# A minibinder for bacterial IF-3

Translation initiation factor IF-3 helps the small ribosomal subunit of bacteria select the start codon. The site addressed here spanned a long helix, a neighbouring sheet with its loops, and the N-terminal segment.

Target sequence: MATAKDVKETVNINERIRAREVRLIDDTGAQLGIVPTSDALRIAKERELDLVEVSPKAVPPVCKIMDYGKYKYQIAKKAQETKKKQTTIQVKEMKLGLKIEEHDLQFKLNHIKDFLKEGNKVKIIVMFRGREILHKDKGQQLAQKIMDNLKDLSNLEQQPKFDGRNIIMIFAPA

Starting binder, 79 residues: HPMSPEEKARALEEFAQAIVANQEEFQEQVEAIRRAAAEAAGDGDEEELEELMDELLYVIFFNAIPQEILLDAYLEVAQ

Predicted starting complex, target first:
């Protein structure tokens, strides 16, 4: 149904163009006006390009001189790249205890920075254990320290928010 | 050769109508894909849904470039 071949069969190029006259846009974008289709084909051939019917239902049809193979390749490539970007963006999860020591914090921050540089979002979870939930101000201080460290590499997508016994924040790449 | 006022008016109308016609064809294609996707989702056909996603991406990009060409042509005449 929706393959590149199906699209090719619906687009008229070169000798498949049935109109006797077309409104012609040349390869530089210059408007050559309404010309006989035979003249448009000759110009395209002289420039080693294709005559492509970009608006078949217009009266007269609008045609552009271009490299049709390159045109199709660019469309297919853009579609494939868009699909890959959608499927490769991941949210990496990083859990921290409230009493994390500075050495361990810096180690995890370096990993978080690597994830962001790779184009991933990072969900950071600060966990309160046992009686630590009584010290919510310390959790907010840790969250602020993390935000300050990541400021230049990221956009804060979700501000620190309590979710049960955790503070959750989400960073997106810059 | 500069266009006469009559030639300009005709060209502007033709490019505007061409843009509309291309948009209508695009809308028909997207609606057909939307209906097929709803049916495939109801059937739990994940392979068909992936194929329809590929089709939709291709249709979007295939429509955008002709529309850009027509818009550029319209704006050139209108200057």
């Amino acid at each position: 149904m929706a393959t590149a071949k199906d699209v090719k069969e619906t687009v008229n190029i070169n000798e498949r163009i049935r109109a006797r006259e077309v409104r012609l846009i040349d390869d530089t974008g210059a408007q050559l006006g309404i010309v006989p289709t035979s003249d448009a084909l000759r110009i395209a051939k002289e420039r080693e390009l294709d005559l492509v019917e970009v608006s078949p239902k217009a009266v007269p049809p609008v045609c552009k001189i271009m490299d049709y193979g390159k045109y199709k390749y660019q469309i297919a490539k853009k579609a494939q790249e868009t699909k890959k970007k959608q499927t490769t963006i991941q949210v990496k999860e990083m859990k921290l205890g409230l009493k994390i020591e500075e050495h361990d914090l810096q180690f995890k921050l370096n990993h978080i920075k690597d994830f962001l540089k790779e184009g991933n979002k990072v969900k950071i979870i600060v966990m309160f254990r046992g009686r630590e939930i009584l010290h919510k101000d310390k959790g907010q201080q840790l969250a602020q320290k993390i935000m300050d460290n990541l400021k230049d590499l990221s956009n804060l997508e979700q501000q620190p928010k309590f979710d049960g016994r955790n503070i959750i924040m989400i960073f997106a790449p810059a | 050769h500069p266009m006469s006022p009559e030639e300009k008016a005709r060209a502007l109308e033709e490019f505007a109508q061409a843009i509309v016609a291309n948009q209508e064809e695009f809308q028909e294609q997207v609606e057909a894909i939307r209906r097929a996707a709803a049916e495939a989702a109801g059937d739990g056909d994940e392979e068909e849904l992936e194929e329809l996603m590929d089709e939709l991406l291709y249709v979007i990009f295939f429509n955008a470039i002709p529309q850009e060409i027509l818009l550029d042509a319209y704006l050139e005449v209108a200057q």

The binder's first helix met the sheet around target Arg23 and Ser55. Its second ran along the target helix from Lys83 to Tyr71, then crossed the sheet toward target Gln31. All structures and outcomes were computational predictions rather than measurements.

## I65V and E76D

What I65V and E76D did, in essence, was leave predicted binding about as it was. Shortening binder residue 65 kept its contact with target Tyr71 but lost Ile75, while binder Asp76 gained a hydrogen bond to target Gln31. Loss and gain may have cancelled, and neither edit was kept.

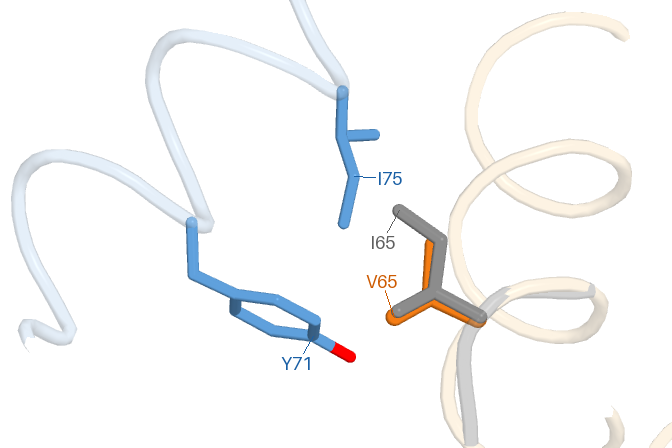
I65V beside target Tyr71 and Ile75, with the old side chain gray, the new one orange and target residues blue. The close-ups each come from a single predicted structure, whose polar contacts are dashed; the discussion ignores those that don't recur across predictions.

## E50T, E76S and V77M

With E50T, E76S and V77M, modelled binding was weaker than in the starting design. Binder Glu50 had formed a salt bridge with target Lys83, which threonine cannot reproduce, and binder Val77 had rested against target Gln31. The candidate could not be placed reliably, leaving the cause uncertain, and was dropped.

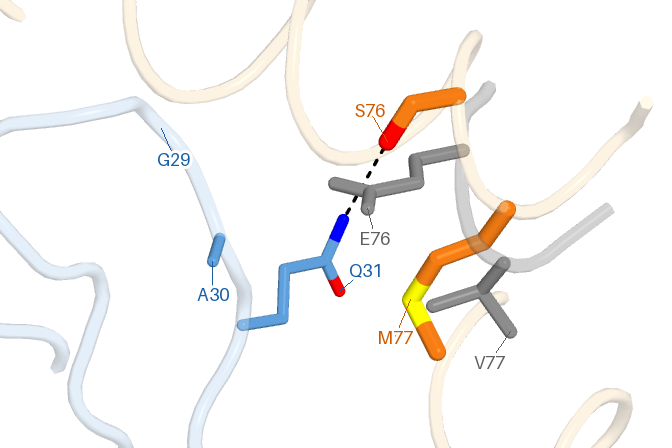
E76S and V77M near target Gly29, Ala30 and Gln31.

## A11E, E55W and L57W

The computed verdict on A11E, E55W and L57W was reduced binding. Binder Leu57 had lain against target Ala79, Thr82 and Lys83, whereas the other edited positions were peripheral. No dependable arrangement emerged to show how the bulky tryptophans sat, and all three edits were discarded.

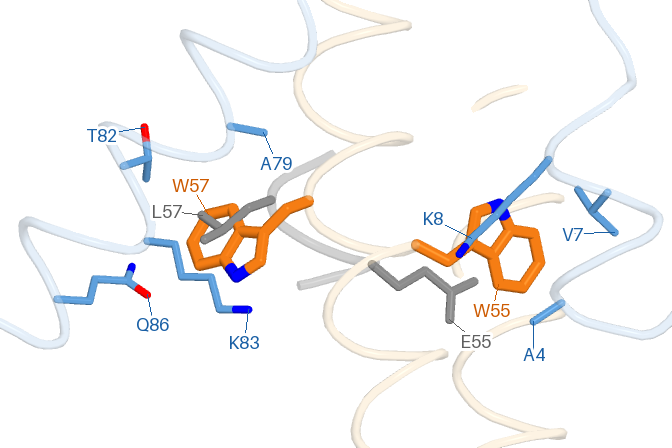
L57W and E55W with target Ala4, Val7, Ala79, Thr82 and Lys83.

## E14R, A18R and L57Y

In the model, E14R, A18R and L57Y appeared to leave the binder far worse at binding, and the candidate was set aside. Binder Glu14 had paired with target Arg23, so arginine there may have turned attraction into repulsion. Binder Arg18 may also have lacked room near target Ser55, but the pose was too uncertain to tell.

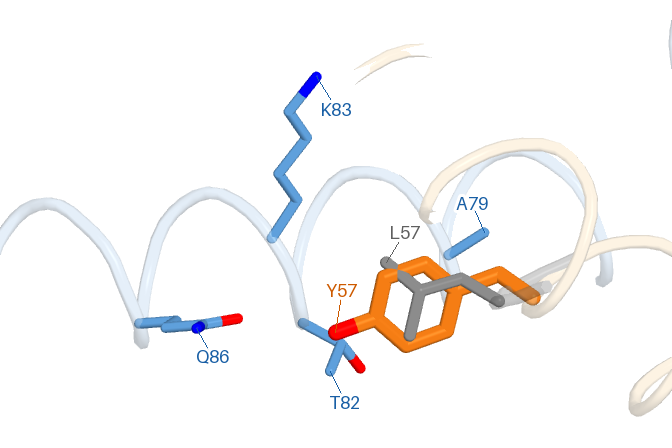
L57Y laid onto the earlier design's pose, beside target Ala79, Thr82, Lys83 and Gln86.

## F15Y and L57Y

Computed against the starting design, F15Y with L57Y came out positive for binding. Binder Tyr15 preserved the ring's packing against target Arg23, Ile25, Gln31 and Val62 and added a hydrogen bond to Gln31, suiting a nonpolar patch with a polar rim. Binder Tyr57 retained leucine's partners, and binder Glu25 gained a salt bridge to target Lys57. Neither edit could be credited alone, and together they gave the best design so far.

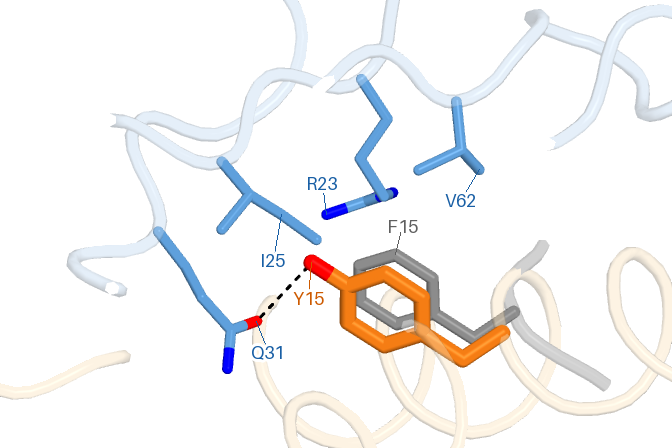
F15Y among target Arg23, Ile25, Gln31 and Val62.

## A18H

A18H probably impaired binding severely, according to the prediction. The backbone of binder Ala18 had hydrogen-bonded to target Ser55, an approach perhaps too close to admit an imidazole ring. No reliable pose was available to confirm crowding, and alanine stayed.

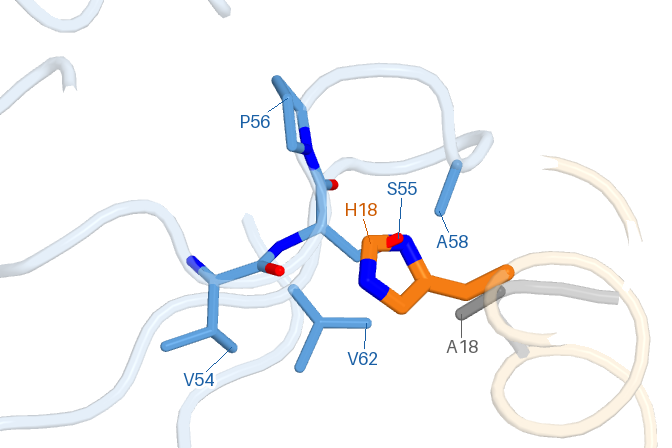
A18H laid onto the earlier design's pose, near target Ser55, Ala58 and Val62.

## Y58G and F61M

What Y58G and F61M did was reduce predicted binding. Binder Tyr58 had covered target Ala4, Ala76 and Ala79, whereas glycine held no lasting contact. Binder Met61 kept target Lys78 and Ala79 but lost Thr82. Less buried surface was a plausible cause, although the edits were not separated, and both were dropped.

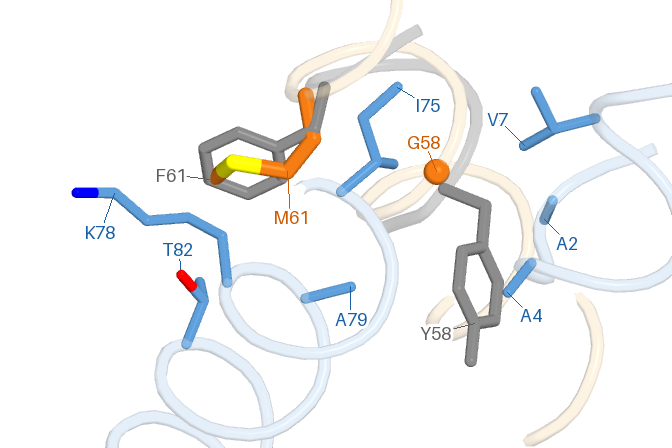
F61M and Y58G with target Ala4, Lys78, Ala79 and Thr82.

## P66N

In the P66N candidate, the modelled association was stronger than in the best design so far. Proline had simply rested on target Val54. Asparagine kept that contact and hydrogen-bonded to both the Val54 backbone and target Tyr71. Its amide probably satisfied polar groups that proline could not, and removing a proline may also have eased the helix. The edit was carried forward.

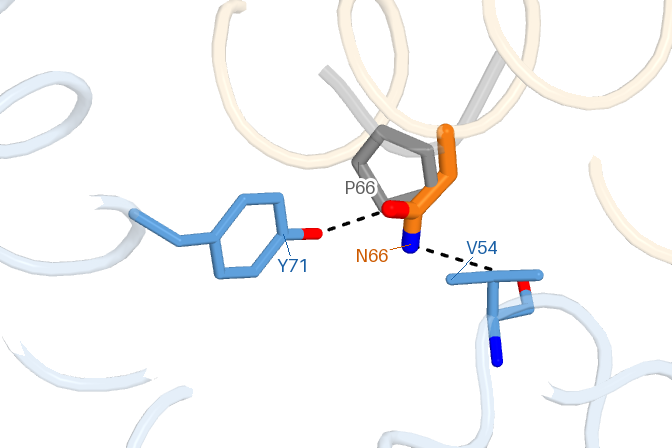
P66N beside target Val54 and Tyr71.

## Q29I

The predicted verdict on Q29I was essentially unchanged binding. Binder Gln29 had grazed target Val7, and isoleucine settled against target Ala2, while binder Ala73 lost its backbone hydrogen bond to target Gln31. The nonpolar contact at this edge apparently brought no net benefit, and glutamine remained.

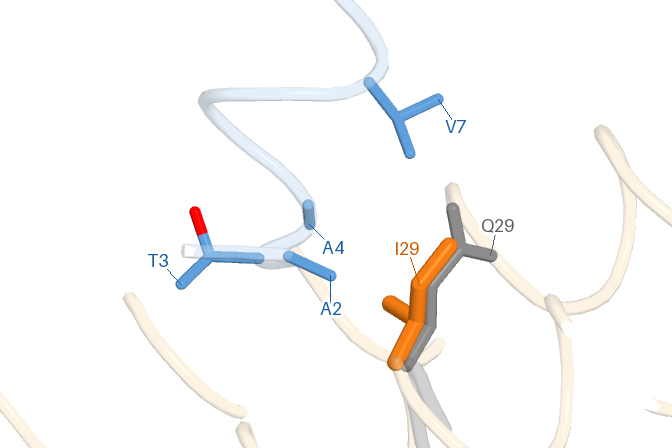
Q29I near target Ala2, Thr3, Ala4 and Val7.

## F61G

In the model, F61G appeared to make the design better at binding. Binder Phe61 had leaned on target Lys78, Ala79 and Thr82, and glycine scarcely reached that helix. However, binder Ile60 now met target Thr82, and binder Ala64 met target Lys78, suggesting that the ring had held the helices apart. The edit was kept despite losses elsewhere, including the salt bridge from binder Glu50 to target Lys83.

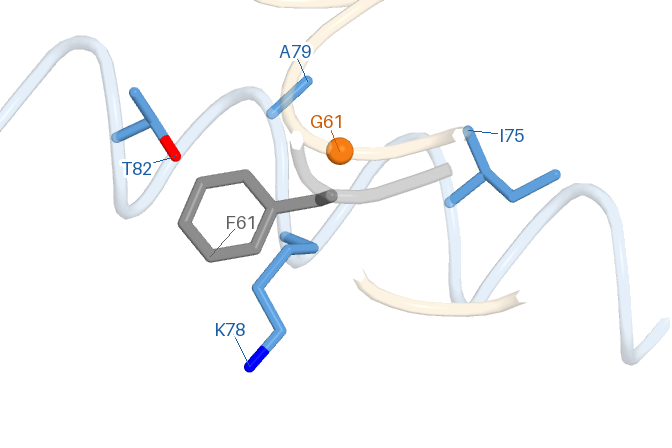
F61G facing target Ile75, Lys78, Ala79 and Thr82.

## Q17N and L70V

Computed against the best design so far, Q17N with L70V was roughly flat for binding. Binder residue 17 lost its faint contact with the loop around target Ala58, and binder Val70 drew back from target Ser55 and Val62. A new hydrogen bond from binder Glu55 to the backbone of target Thr3 may have compensated. Neither edit was retained.

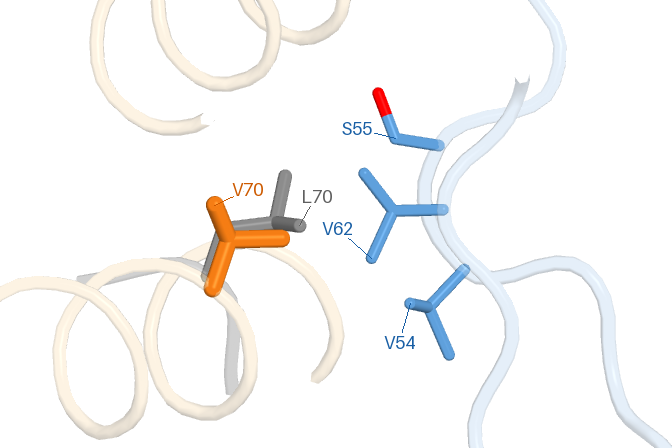
L70V near target Val54, Ser55 and Val62.

## R10T

R10T probably made little difference to binding, as modelled. Threonine removed a positive charge from beside target Arg23 and only brushed that residue. Any repulsion had perhaps been mild, as is common between solvated side chains, and binder Arg10 stayed.

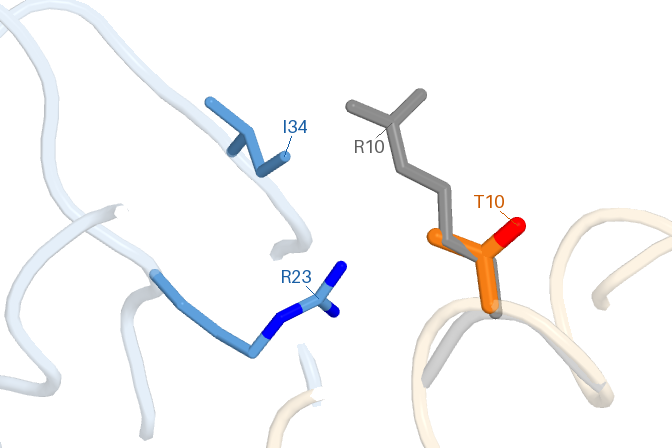
R10T near target Arg23 and Ile34.

## V59L

What V59L did was leave expected binding much as before. Valine and leucine both merely skimmed target Val7, so the longer side chain added no real packing. The edit was not adopted.

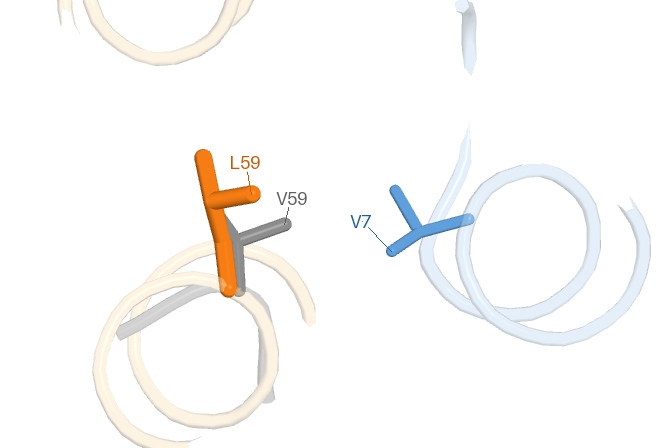
V59L beside target Val7.

## Y15T, N66F and V77L

With Y15T, N66F and V77L, predicted binding was far weaker than in the best design so far. Binder Thr15 gave up tyrosine's broad packing and its hydrogen bond to target Gln31. Binder Phe66 reached target Val11, Val52 and Val54 but could not make asparagine's hydrogen bonds, while binder Leu77 still met target Gln31. The losses at positions 15 and 66 were the likelier causes, and the candidate was discarded.

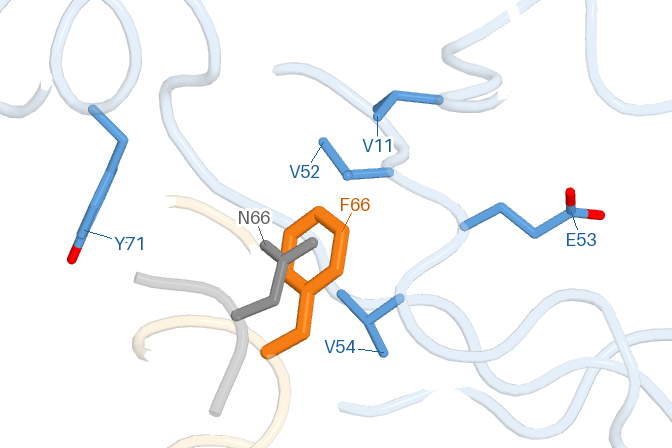
N66F among target Val11, Val52, Val54 and Tyr71.

## G61N, F62D and E76R

The computed verdict on G61N, F62D and E76R was greatly reduced binding. Yet each made new hydrogen bonds: binder Asn61 to target Thr82 and the Lys78 backbone, binder Asp62 to target Tyr71, and binder Arg76 to the backbone of target Thr28. These may not have repaid the cost of placing a carboxylate against nonpolar target Ile75. Binder Asn66 also lost its bond to the target Val54 backbone. None of the edits was kept.

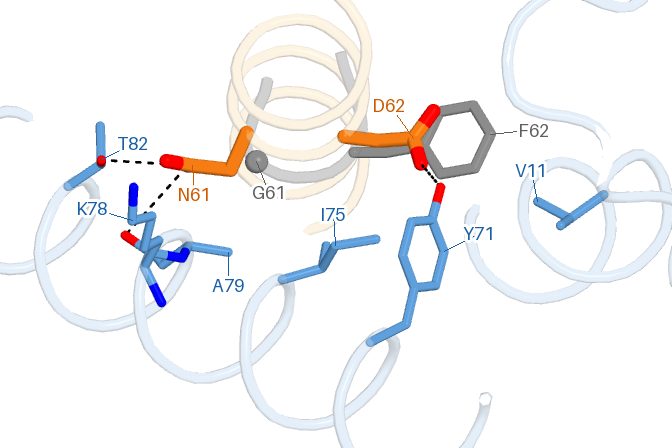
G61N and F62D with target Tyr71, Ile75, Lys78 and Thr82.

## E14D, G61V and F62M

In the model, E14D, G61V and F62M appeared to improve binding, and all were retained. Binder Asp14 kept the salt bridge to target Arg23 and also packed against it. Binder Val61 nestled against target Ile75, Lys78 and Ala79, although binder Ile60 and Ala64 lost their contacts. Binder Met62 held target Ile75 and exchanged Val11 for Val7. Compact or flexible nonpolar groups may have fitted this face better, but no edit was tested alone.

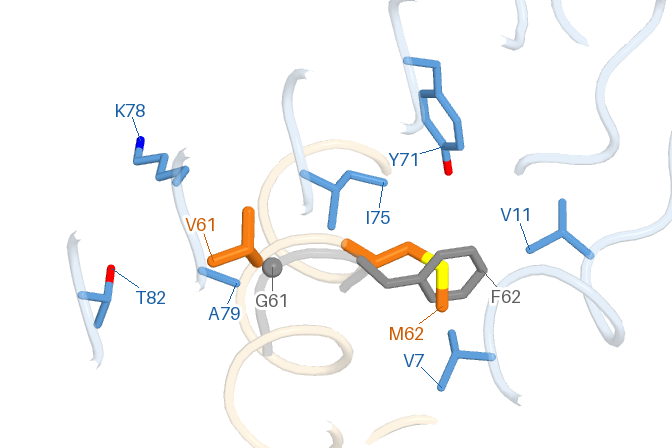
F62M and G61V with target Val7, Val11, Ile75, Lys78 and Ala79.

## The resulting design

That candidate was the best overall, with far better predicted binding than the start and a confidently modelled interface. Relative to the start, it carried E14D, F15Y, L57Y, F61V, F62M and P66N.

Final sequence: HPMSPEEKARALEDYAQAIVANQEEFQEQVEAIRRAAAEAAGDGDEEELEELMDELYYVIVMNAINQEILLDAYLEVAQ

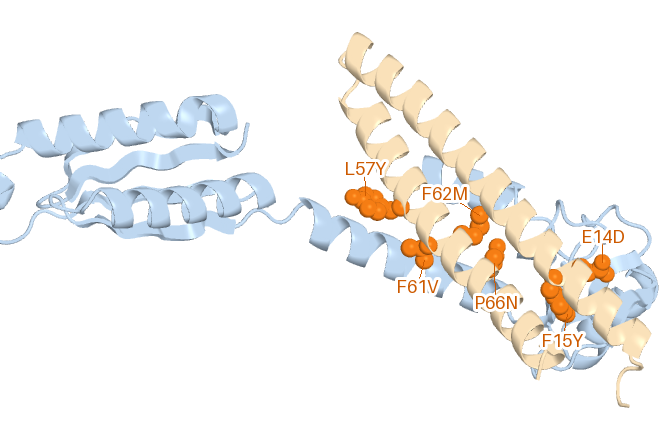
The final complex, with the target pale blue, the binder pale orange and side chains that differ from the start as orange spheres.

## What IF-3 asked of a binder

On the sheet, the predictions favored an acidic residue at binder position 14 beside target Arg23, tyrosine at 15 across target Ile25, Gln31 and Val62, and a small alanine at 18 against target Ser55. At binder position 66 they favored asparagine, whose amide linked the target's Val54 backbone and Tyr71.

Along the target helix, they favored tyrosines at binder positions 57 and 58, a small residue at 61 (glycine or valine over phenylalanine), and a nonpolar one at 62 against target Ile75. Binder Glu50 and Asp54 paired with target Lys83, though their worth was never isolated.

The predictions disfavored bulk at binder position 18. Combined edits also argued, less directly, against a positive charge at 14, removing the rings at 15 or 58, aspartate at 62 and phenylalanine at 66. New hydrogen bonds seemed most useful where the existing packing was preserved.